A 65-residue minibinder on the exonuclease domain-containing protein

The target is an exonuclease domain-containing protein from the Terrabacteria group, and the site at issue poses a mixed chemical problem. Aromatic and other nonpolar side chains offer greasy surface, but asparagines, acids and basic residues lie among them. A binder has to cover the greasy parts while giving the polar groups partners, and it has to do so largely from loops and strand edges. Every structure and every effect described here is computed, resting on a structure prediction model's assessment of the interface, and none is measured.

Target sequence: MGFLDNLLNRYTPRTPGEPVFAVIDTETTGFNKRYDRIIEIAAVRADAHFNPVDSWHTLLNPDGKAIKNSHIHGITNDMVATAPTFSEVYGDFTSYIDGMHLFAHNAPFDSKMIVAEVDRMTGVDDGNEDEFFPFIDTIDLAKQMLDRGPYNLPALLDRLGLDNPDAHAAVADATATVNMLHALFGAQRGEIGRKILRQGQAFRATNTWRTSHSTSLLPREI
Starting binder sequence: KKYIVYDLMKGEKPVKTFDTKEEAIKFAKKKFGLDYAKEEKNGIIDVESDDPDDEDAHYVEIWED

Predicted starting complex, target first:
């Protein structure tokens, strides 16, 4: 076990710290919160230095809504035909992200689509667009660190010298977003992570309805 | 200072770039037959149909460069 074990240990990834952050990404049938459905959801958890820890993801059955945008994300009607529904995975999803500070790239979109699914699941019909999930928008973080755009994920990855060969898969895009934050913050990762933990609001699964607003969750200065 | 128009029905490729927010909104409304614009907290401008019952509505975003 001598030399070969030492070589393998040098290439073994470092063990990340405790997960404290979760980046969420969704793929949908479209952009209309009233008619369009989430067909893939992923969360990638990261430690306080934005090192990936683990991931959770699933395809979702869109309850009879046809997928017409497979050219965007590669997900077909056959792929989701036997997938669980959003209501069937919601408990597992919220348990996975419980206690995490949440992130999304263009968070208003993911928030809108997730809230619409929660409203369908619970029978709420108030039309309220209040955010249930305390997302930190990674576009806002990129704008604080970079004085000009573009700020879409592909442009940020290119600018930072990062790959995403499986773009438009939710887990790949969520992982790429974690890696983008890791590179974006550079030597300041620890300081920024601690500031987010001190000043932000973690998600609490016990408040699964209209439990949190994201109004004070983005650090004003990082 | 530039505003980039994206047709969300056709992926992430830019359609056209403008010097002002107002020019980009006017172009998006006219080219795609859309009715109003809403600016999100992150600065992205959503340009949309005002018909909530149009299941096949076109969607456009405007991003600040």
């Amino acid at each position: 076990m001598g030399f070969l074990d030492n070589l393998l240990n040098r290439y073994t990834p470092r063990t990340p710290g405790e997960p404290v952050f979760a980046v969420i990404d969704t793929e949908t049938t479209g952009f209309n919160k009233r008619y369009d459905r989430i067909i893939e959801i992923a969360a990638v958890r990261a430690d306080a230095h934005f090192n990936p820890v683990d991931s959770w993801h699933t395809l979702l059955n869109p309850d009879g809504k046809a997928i017409k945008n497979s050219h965007i994300h590669g997900i077909t009607n056959d792929m989701v035909a036997t997938a669980p529904t959003f209501s069937e995975v919601y408990g597992d999803f919220t348990s996975y992200i419980d206690g995490m500070h949440l992130f999304a790239h263009n968070a208003p979109f993911d928030s809108k689509m997730i809230v619409a699914e929660v409203d369908r699941m619970t029978g709420v019909d108030d039309g309220n667009e209040d955010e249930f999930f305390p997302f930190i928008d990674t576009i806002d973080l990129a704008k604080q660190m970079l004085d000009r755009g573009p700020y879409n994920l592909p442009a940020l990855l290119d600018r930072l010298g990062l790959d995403n060969p499986d773009a438009h898969a939710a887990v790949a895009d969520a992982t790429a977003t974690v890696n983008m934050l890791h590179a974006l913050f550079g030597a300041q990762r620890g300081e920024i992570g601690r500031k987010i933990l001190r000043q932000g609001q973690a998600f609490r699964a016990t408040n699964t309805w209209r439990t949190s607003h994201s109004t004070s969750l983005l650090p004003r200065e990082i | 200072k530039k505003y980039i128009v994206y047709d969300l029905m056709k992926g992430e490729k830019p359609v056209k770039t403008f010097d002002t927010k107002e020019e980009a909104i006017k172009f998006a409304k006219k080219k795609f037959g859309l009715d109003y614009a809403k600016e999100e907290k992150n600065g992205i401008i959503d340009v949309e149909s005002d018909d909530p019952d149009d299941e096949d509505a076109h969607y456009v975003e405007i991003w600040e460069d």

In the starting model, the binder meets the target in three patches. Leucine 8 and tyrosine 59 cover the target's Phe31. Aspartate 53 and glutamate 55 sit near the target's Arg34 and Tyr35. Asparagine 42, isoleucine 44 and tryptophan 63 face a stretch that includes the target's Asn106, Asp137, Ile139 and Tyr151. This is the first working design.

The first step combines three mutations: methionine 9 to isoleucine, glutamate 55 to lysine and glutamate 61 to lysine. Methionine 9, in a loop, hydrogen-bonds through its backbone to the target's His71. Glutamate 55, also in a loop, lies against Tyr35, and glutamate 61, on strand 5, only grazes Asn106. The entry for this trio lists its predicted effect on binding as strongly unfavorable, so the working design stays as it is. The modelled binder shifts on the surface. Isoleucine 9 loses the backbone bond and grazes Ile72, lysine 55 now lies near the target's Lys68, and aspartate 53 loses its contacts with Arg34 and Tyr35. Placing lysine 55 near another positive charge may contribute, but the three mutations cannot be separated.

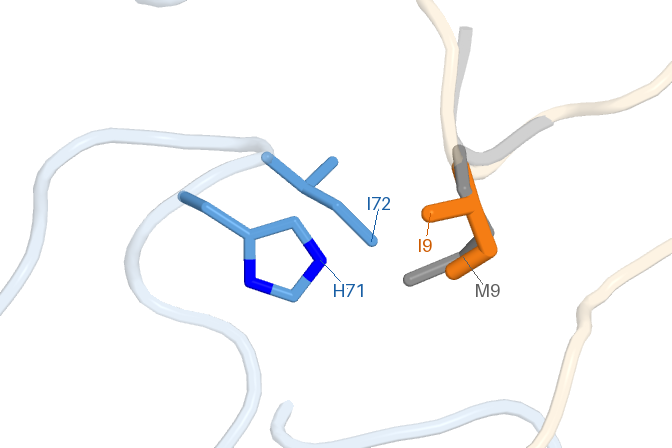
Methionine 9 to isoleucine, with the old binder laid onto the new pose and the target's His71 and Ile72 drawn; old side chain gray, new one orange, target residues blue. The close-ups each come from a single predicted structure, whose polar contacts are dashed; only those that persist from model to model count as bonds in the text.

The next step is a single mutation, tyrosine 59 to aspartate. Tyrosine 59 sits in a loop, where it lies over the target's Phe31 and Asn32 and hydrogen-bonds to Asn32. For the tyrosine 59 to aspartate variant, binding to the target probably deteriorates by a wide margin, and the working design is kept. Aspartate 59 still rests against Phe31 and hydrogen-bonds to its backbone, but it comes close to the target's Asp36, which carries the same charge. The salt bridge from aspartate 53 to Arg34 also disappears. A likely reason is that a small, charged side chain replaces a broad aromatic one on a greasy patch.

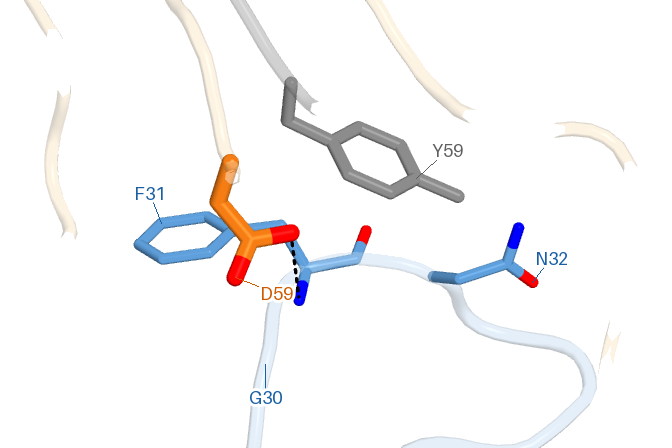
Tyrosine 59 to aspartate, with the target's Gly30, Phe31 and Asn32 drawn.

Three mutations come together in the following step: asparagine 42 to aspartate, glutamate 55 to alanine and glutamate 64 to aspartate. Asparagine 42, in a loop, is a hub. Its side chain hydrogen-bonds to the target's Asn106 and Asp137 and rests on Ile139, while its backbone bonds to Lys143. Glutamate 55 covers Tyr35, and glutamate 64, on strand 5, touches Lys143 and Tyr151 lightly. Should the binder carry all three, its affinity for the target is expected to fall sharply; the working design does not change. The model finds no reliable placement for this variant, so there are no new contacts to read. An acid at position 42 would face the target's Asp137, and that repulsion is one plausible cause, though the other two mutations may share the blame.

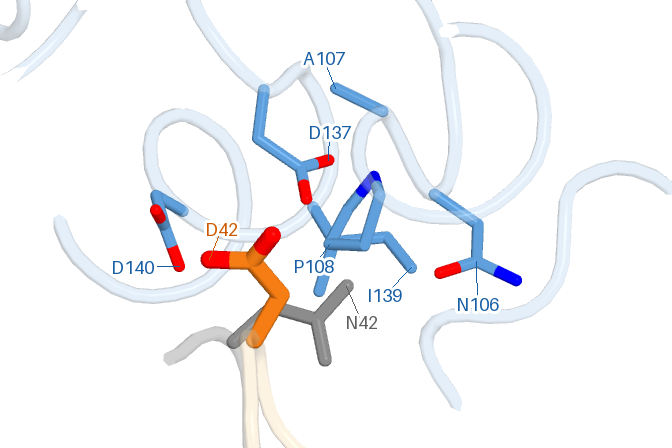
Asparagine 42 to aspartate, laid onto the earlier design's pose, with the target's Asn106, Ala107, Pro108, Asp137, Ile139 and Asp140 drawn.

Another trio follows: lysine 10 to methionine, glutamate 55 to arginine and glutamate 61 to aspartate. Lysine 10 sits in a loop and has only a slight contact with the target's Ile72. Glutamate 55 again starts against Tyr35, and glutamate 61 beside Asn106. Tagged with these three mutations, the binder is now predicted to bind the target far less readily, and the working design carries on unaltered. Once more the model cannot place the binder with any assurance. Reversing the charge at position 55, in a region that holds the target's Arg34 and Lys65, may be part of the problem, but this step alone cannot assign the loss.

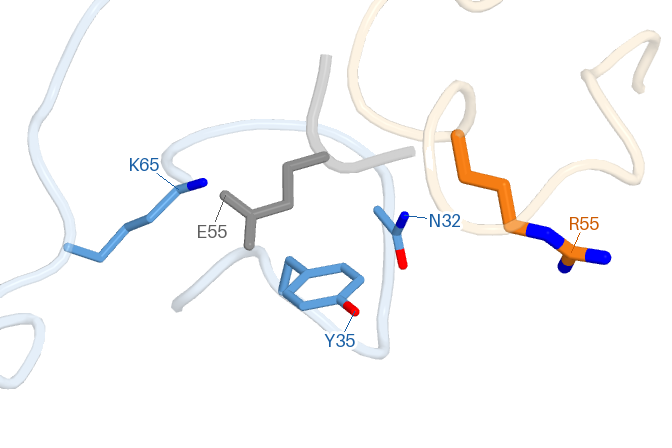
Glutamate 55 to arginine, laid onto the earlier design's pose, with the target's Asn32, Tyr35 and Lys65 drawn.

Position 42 returns, this time alone, with asparagine 42 to leucine. The asparagine being replaced holds the side-chain hydrogen bonds to the target's Asn106 and Asp137, the contact with Ile139 and the backbone bond to Lys143. The entry for asparagine 42 to leucine lists its predicted effect on binding as severely unfavorable, and the working design stands. No trustworthy pose emerges. Leucine is close to asparagine in size, but its side chain cannot hydrogen-bond, so the likeliest reason is that Asn106 and Asp137 lose their polar partner.

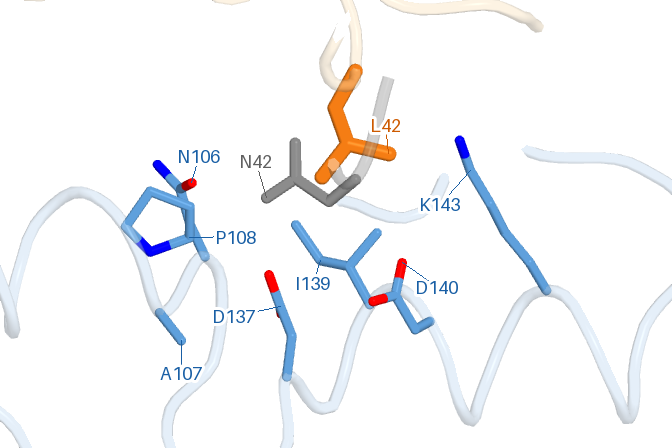
Asparagine 42 to leucine, laid onto the earlier design's pose, with the target's Asn106, Ala107, Pro108, Asp137, Ile139, Asp140 and Lys143 drawn.

Next is lysine 10 to alanine, which removes most of a long, charged side chain from the loop near the target's Ile72. The lysine makes only a glancing contact there. For the lysine 10 to alanine variant, predicted binding probably persists about unchanged, and the mutation is not carried forward. Alanine 10 has no lasting contact with the target. The simplest inference is that the lysine contributes little in the first place.

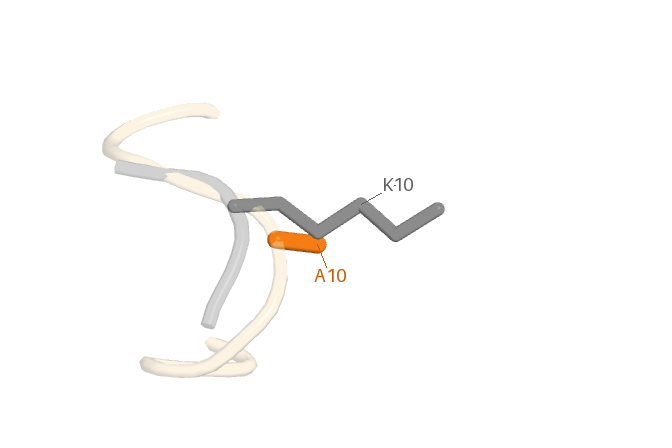
Lysine 10 to alanine, where no target residue is close enough to be drawn.

The step after that is isoleucine 44 to histidine. Isoleucine 44 is on strand 4, with its side chain against the target's Asn106. Should the binder carry histidine here, its affinity for the target is predicted to fall by a large amount, and the working design keeps its isoleucine. Histidine 44 has only a marginal contact with Asn106. The probable reason is that a more polar ring fills this spot less well than the compact, greasy isoleucine.

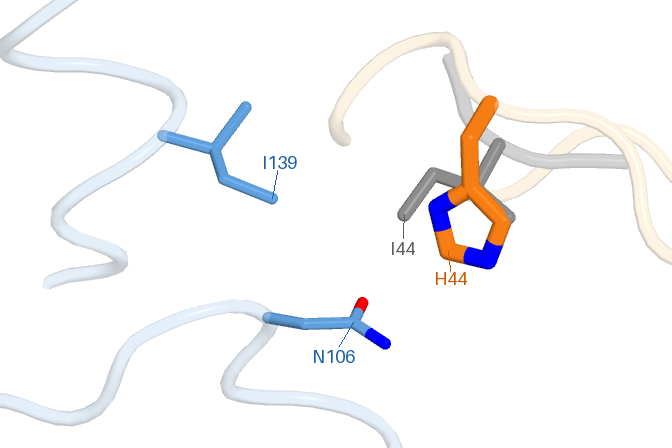
Isoleucine 44 to histidine, with the target's Asn106 and Ile139 drawn.

At the end of the chain, aspartate 65 changes to histidine. The aspartate closes strand 5 and lies at the fringe of the interface, in light contact with the target's Gly149 and Pro150. Tagged aspartate 65 to histidine, the binder is now modelled to bind the target about as before, and the mutation is not adopted. Histidine 65 does rest more fully on Pro150. That added contact brings no clear predicted gain, perhaps because it lies at the edge.

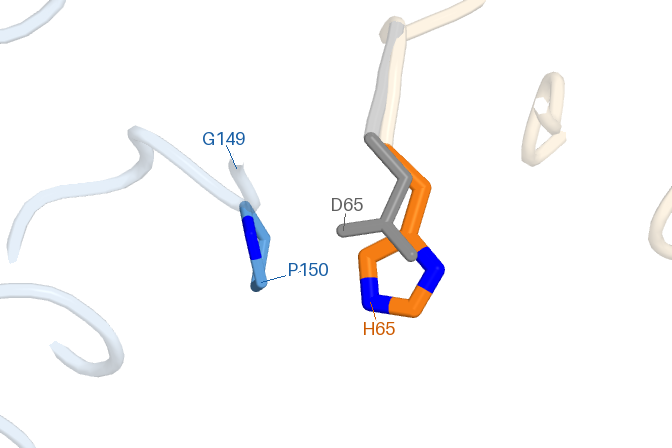
Aspartate 65 to histidine, with the target's Gly149 and Pro150 drawn.

Methionine 9 to phenylalanine tests the loop position next to leucine 8 on its own. The methionine's listed contact is the backbone hydrogen bond to the target's His71. The entry for this mutation lists its predicted effect on binding as unfavorable, plainly though not drastically, so methionine 9 remains in the working design. Phenylalanine 9 keeps the backbone bond and adds a contact with Phe31. Elsewhere, however, aspartate 53 loses Arg34 and Tyr35, while tyrosine 59 exchanges its bond to Asn32 for one to Lys112. The bulkier ring may disturb its neighbors more than its own new contact repays.

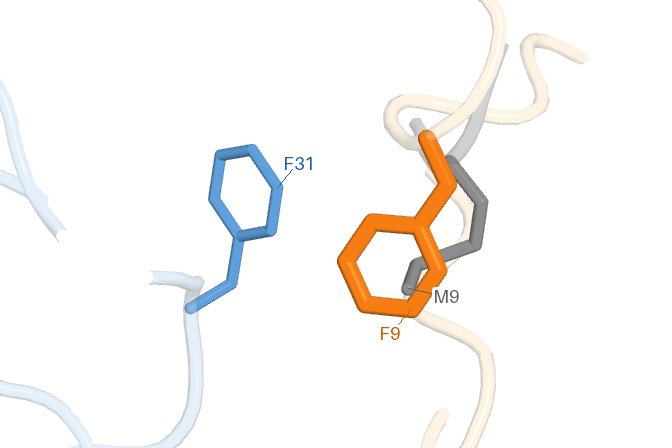
Methionine 9 to phenylalanine, with the target's Phe31 drawn.

The following step groups leucine 8 to isoleucine, methionine 9 to serine and glutamate 40 to aspartate. Leucine 8 lies in a loop against the target's Phe31, methionine 9 bonds to His71 through its backbone, and glutamate 40, on strand 3, rests on Pro108. For the variant with all three, binding to the target probably deteriorates heavily, and the working design is retained. The model offers no dependable pose. Serine is smaller and more polar than methionine, which may weaken the greasy side of the loop, but any of the three mutations could matter.

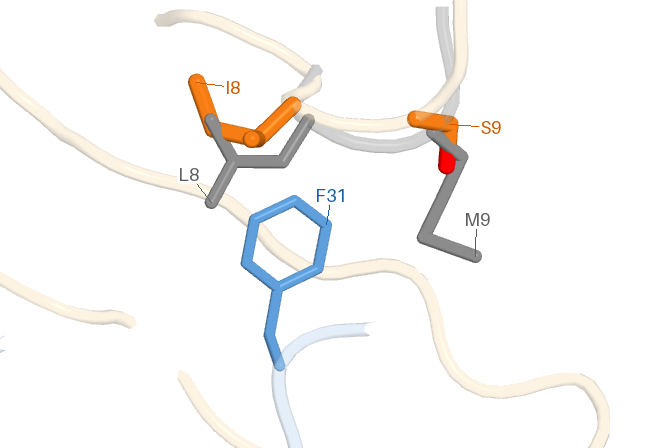
Leucine 8 to isoleucine and methionine 9 to serine, laid onto the earlier design's pose, with the target's Phe31 drawn.

Leucine 8 to methionine now stands alone. The leucine's contact is with Phe31, a flat aromatic surface on the target. Should the binder carry methionine 8, its affinity for the target is predicted to rise clearly, and the variant becomes the new working design. Methionine 8 still lies on Phe31, whereas tyrosine 59 gives up its contacts with Asn32. A longer, more flexible nonpolar chain may suit the ring better, although the listed contacts do not themselves show a gain.

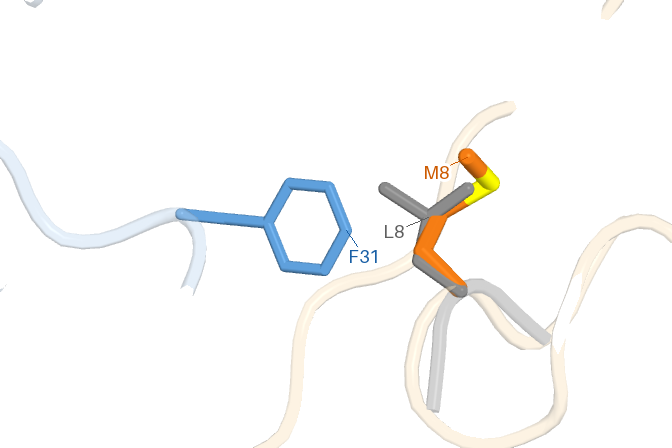
Leucine 8 to methionine, with the target's Phe31 drawn.

With methionine 8 in place, three mutations arrive together: glutamate 12 to glutamine, lysine 41 to serine and aspartate 65 to alanine. Glutamate 12, on strand 2, has no settled contact with the target. Lysine 41, in a loop, grazes Asp140, and aspartate 65 touches Gly149 and Pro150 lightly. Tagged with this trio, the binder is now predicted to bind the target more readily, by a clear step, and all three mutations join the working design. Their own contacts remain slight: glutamine 12 with Asn152, serine 41 with Pro108 and Asp140, and alanine 65 with the same two residues as before. Asparagine 42 also comes to rest on Pro108. These changes do not fully explain the gain, nor do they show which mutation supplies it.

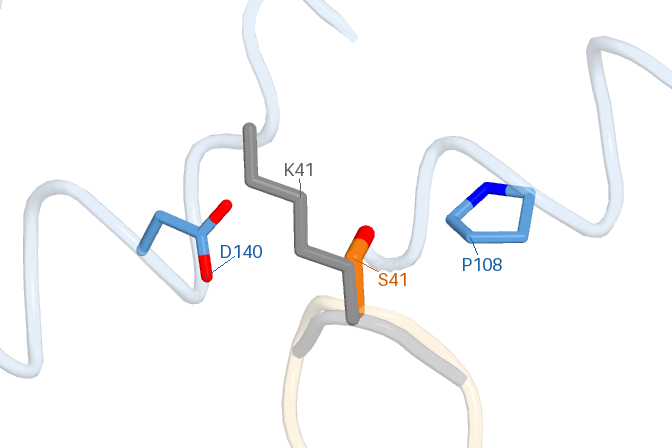
Lysine 41 to serine, with the target's Pro108 and Asp140 drawn.

Aspartate 53 to glutamine is next. In its loop, the aspartate forms a salt bridge with the target's Arg34 and a hydrogen bond to Tyr35. The entry for aspartate 53 to glutamine lists its predicted effect on binding as about null, and the aspartate stays in the working design. Glutamine 53, which has no charge to pair with Arg34, only grazes Tyr35. Proline 52 gains a backbone hydrogen bond to Tyr35, which may offset part of the loss.

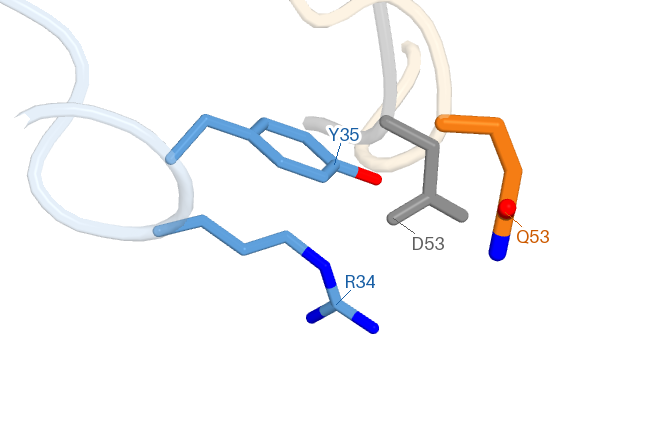
Aspartate 53 to glutamine, with the target's Arg34 and Tyr35 drawn.

Glutamate 61 to aspartate then appears by itself. The glutamate sits on strand 5 and has a slight contact with the target's Asn106. For this variant, predicted binding probably persists at about the same level, and the working design is left alone. Aspartate 61 touches Asn106 just as lightly. The charge is the same and the side chain only a little shorter, which fits the small effect.

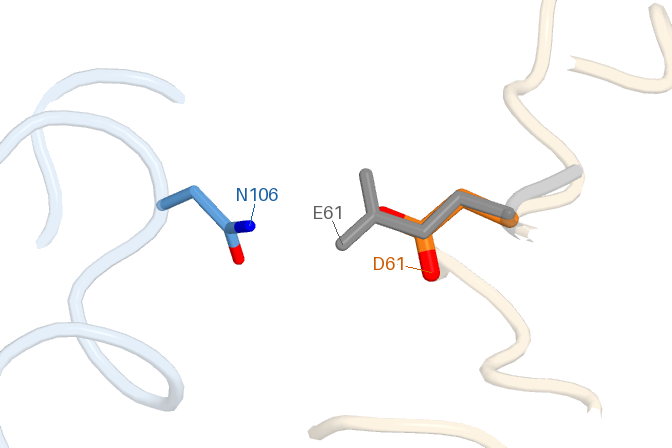
Glutamate 61 to aspartate, with the target's Asn106 drawn.

Position 10 comes up again with lysine 10 to phenylalanine, a large aromatic side chain in place of a charged one that only brushes Ile72. Should the binder carry phenylalanine 10, its affinity for the target is expected to hold roughly steady, and the lysine is kept. The new ring finds no stable contact with the target. Its size and greasiness probably count for little because the position sits at the margin.

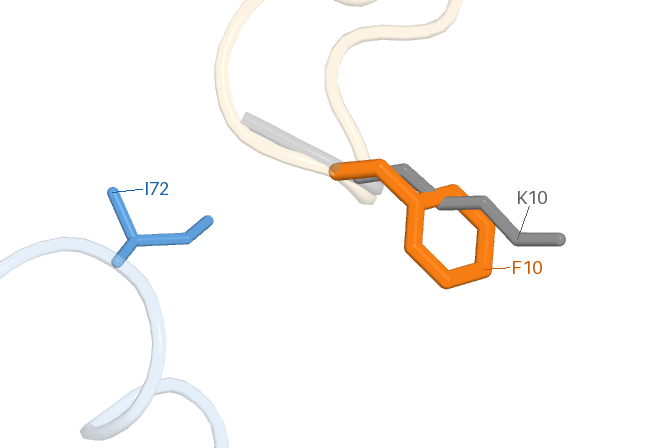
Lysine 10 to phenylalanine, with the target's Ile72 drawn.

Another loop mutation follows, proline 52 to lysine. The proline makes light contact with the target's Asn32, Arg34 and Tyr35. Tagged proline 52 to lysine, the binder is now predicted to bind the target much as before, and the mutation is not carried on. Lysine 52 grazes the same three residues. Its positive charge near Arg34 might be expected to cost something, but no clear penalty appears, perhaps because the contact is so slight.

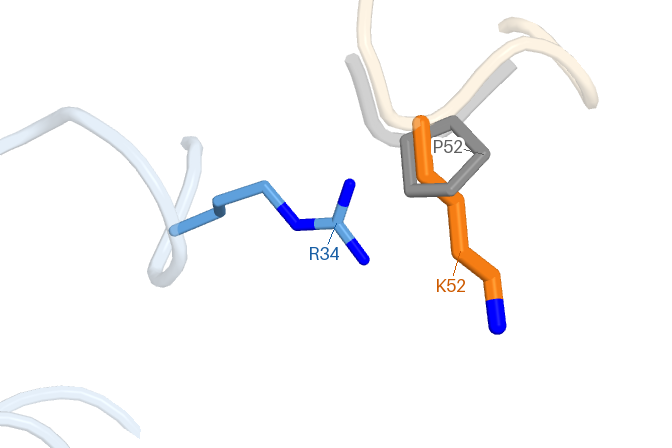
Proline 52 to lysine, with the target's Arg34 drawn.

Lysine 38 to tyrosine concerns strand 3, at a position where the lysine has no settled contact with the target. The entry for this mutation lists its predicted effect on binding as close to null, and the working design keeps lysine 38. Tyrosine 38 has no settled contact either, so the likely explanation is simply that this side chain plays little part in the interface.

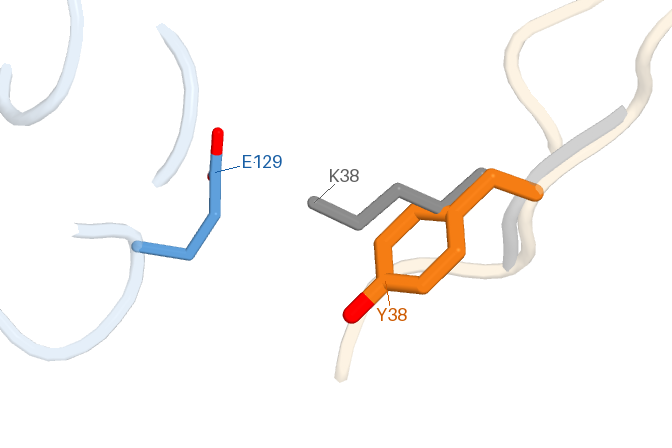
Lysine 38 to tyrosine, with the target's Glu129 drawn.

The best design overall is therefore the one carrying methionine 8, glutamine 12, serine 41 and alanine 65, and it is predicted to be far better than the starting binder. Its modelled interface is confident. Methionines 8 and 9 and tyrosine 59 gather on the target's Phe31, asparagine 42 keeps its hydrogen bonds and touches Pro108 and Ile139, and glutamate 64 forms a salt bridge with Lys143.

Final binder sequence: KKYIVYDMMKGQKPVKTFDTKEEAIKFAKKKFGLDYAKEESNGIIDVESDDPDDEDAHYVEIWEA

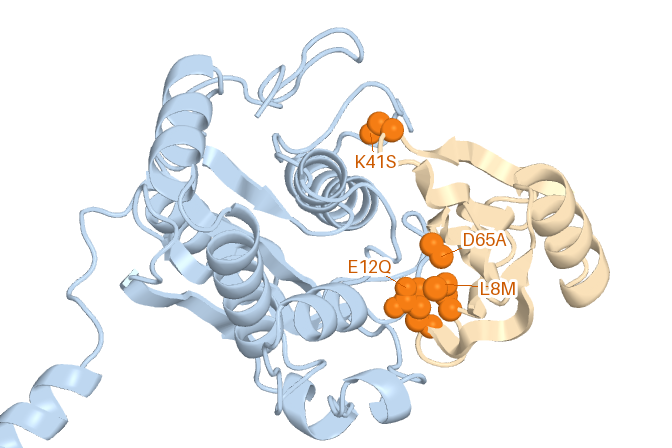
The whole final complex, target pale blue and binder pale orange, with the side chains that differ from the start shown as orange spheres.

What the predictions favor for this target is a nonpolar cover over Phe31 and a precise polar contact beside Ile139. At position 8, a flexible nonpolar side chain such as methionine looks best; isoleucine was seen only in a losing group, so its own effect is open. Position 9 favors methionine over phenylalanine, while isoleucine and serine there remain unresolved for the same reason. Position 59 wants an aromatic side chain rather than an acid.

Position 42 calls for asparagine, which can serve Asn106 and Asp137 together. Leucine fails there alone, and aspartate is suspect but not isolated. Position 44 favors a compact nonpolar side chain over histidine. Tryptophan 63, against Ile139, Tyr151 and Asn152, is untested and best left in place.

Glutamate 55 deserves caution, since lysine, alanine and arginine there all occur in heavily losing groups, though never alone. The salt bridge from aspartate 53 to Arg34 looks less essential than it appears, because glutamine is tolerated in the improved design. Positions 10, 38 and 52 accept the single changes tried with little predicted effect, as does position 61 for aspartate, so they offer room for other needs but little promise of tighter binding. The main things to avoid are an acid in place of tyrosine 59 and the loss of asparagine 42's hydrogen bonds.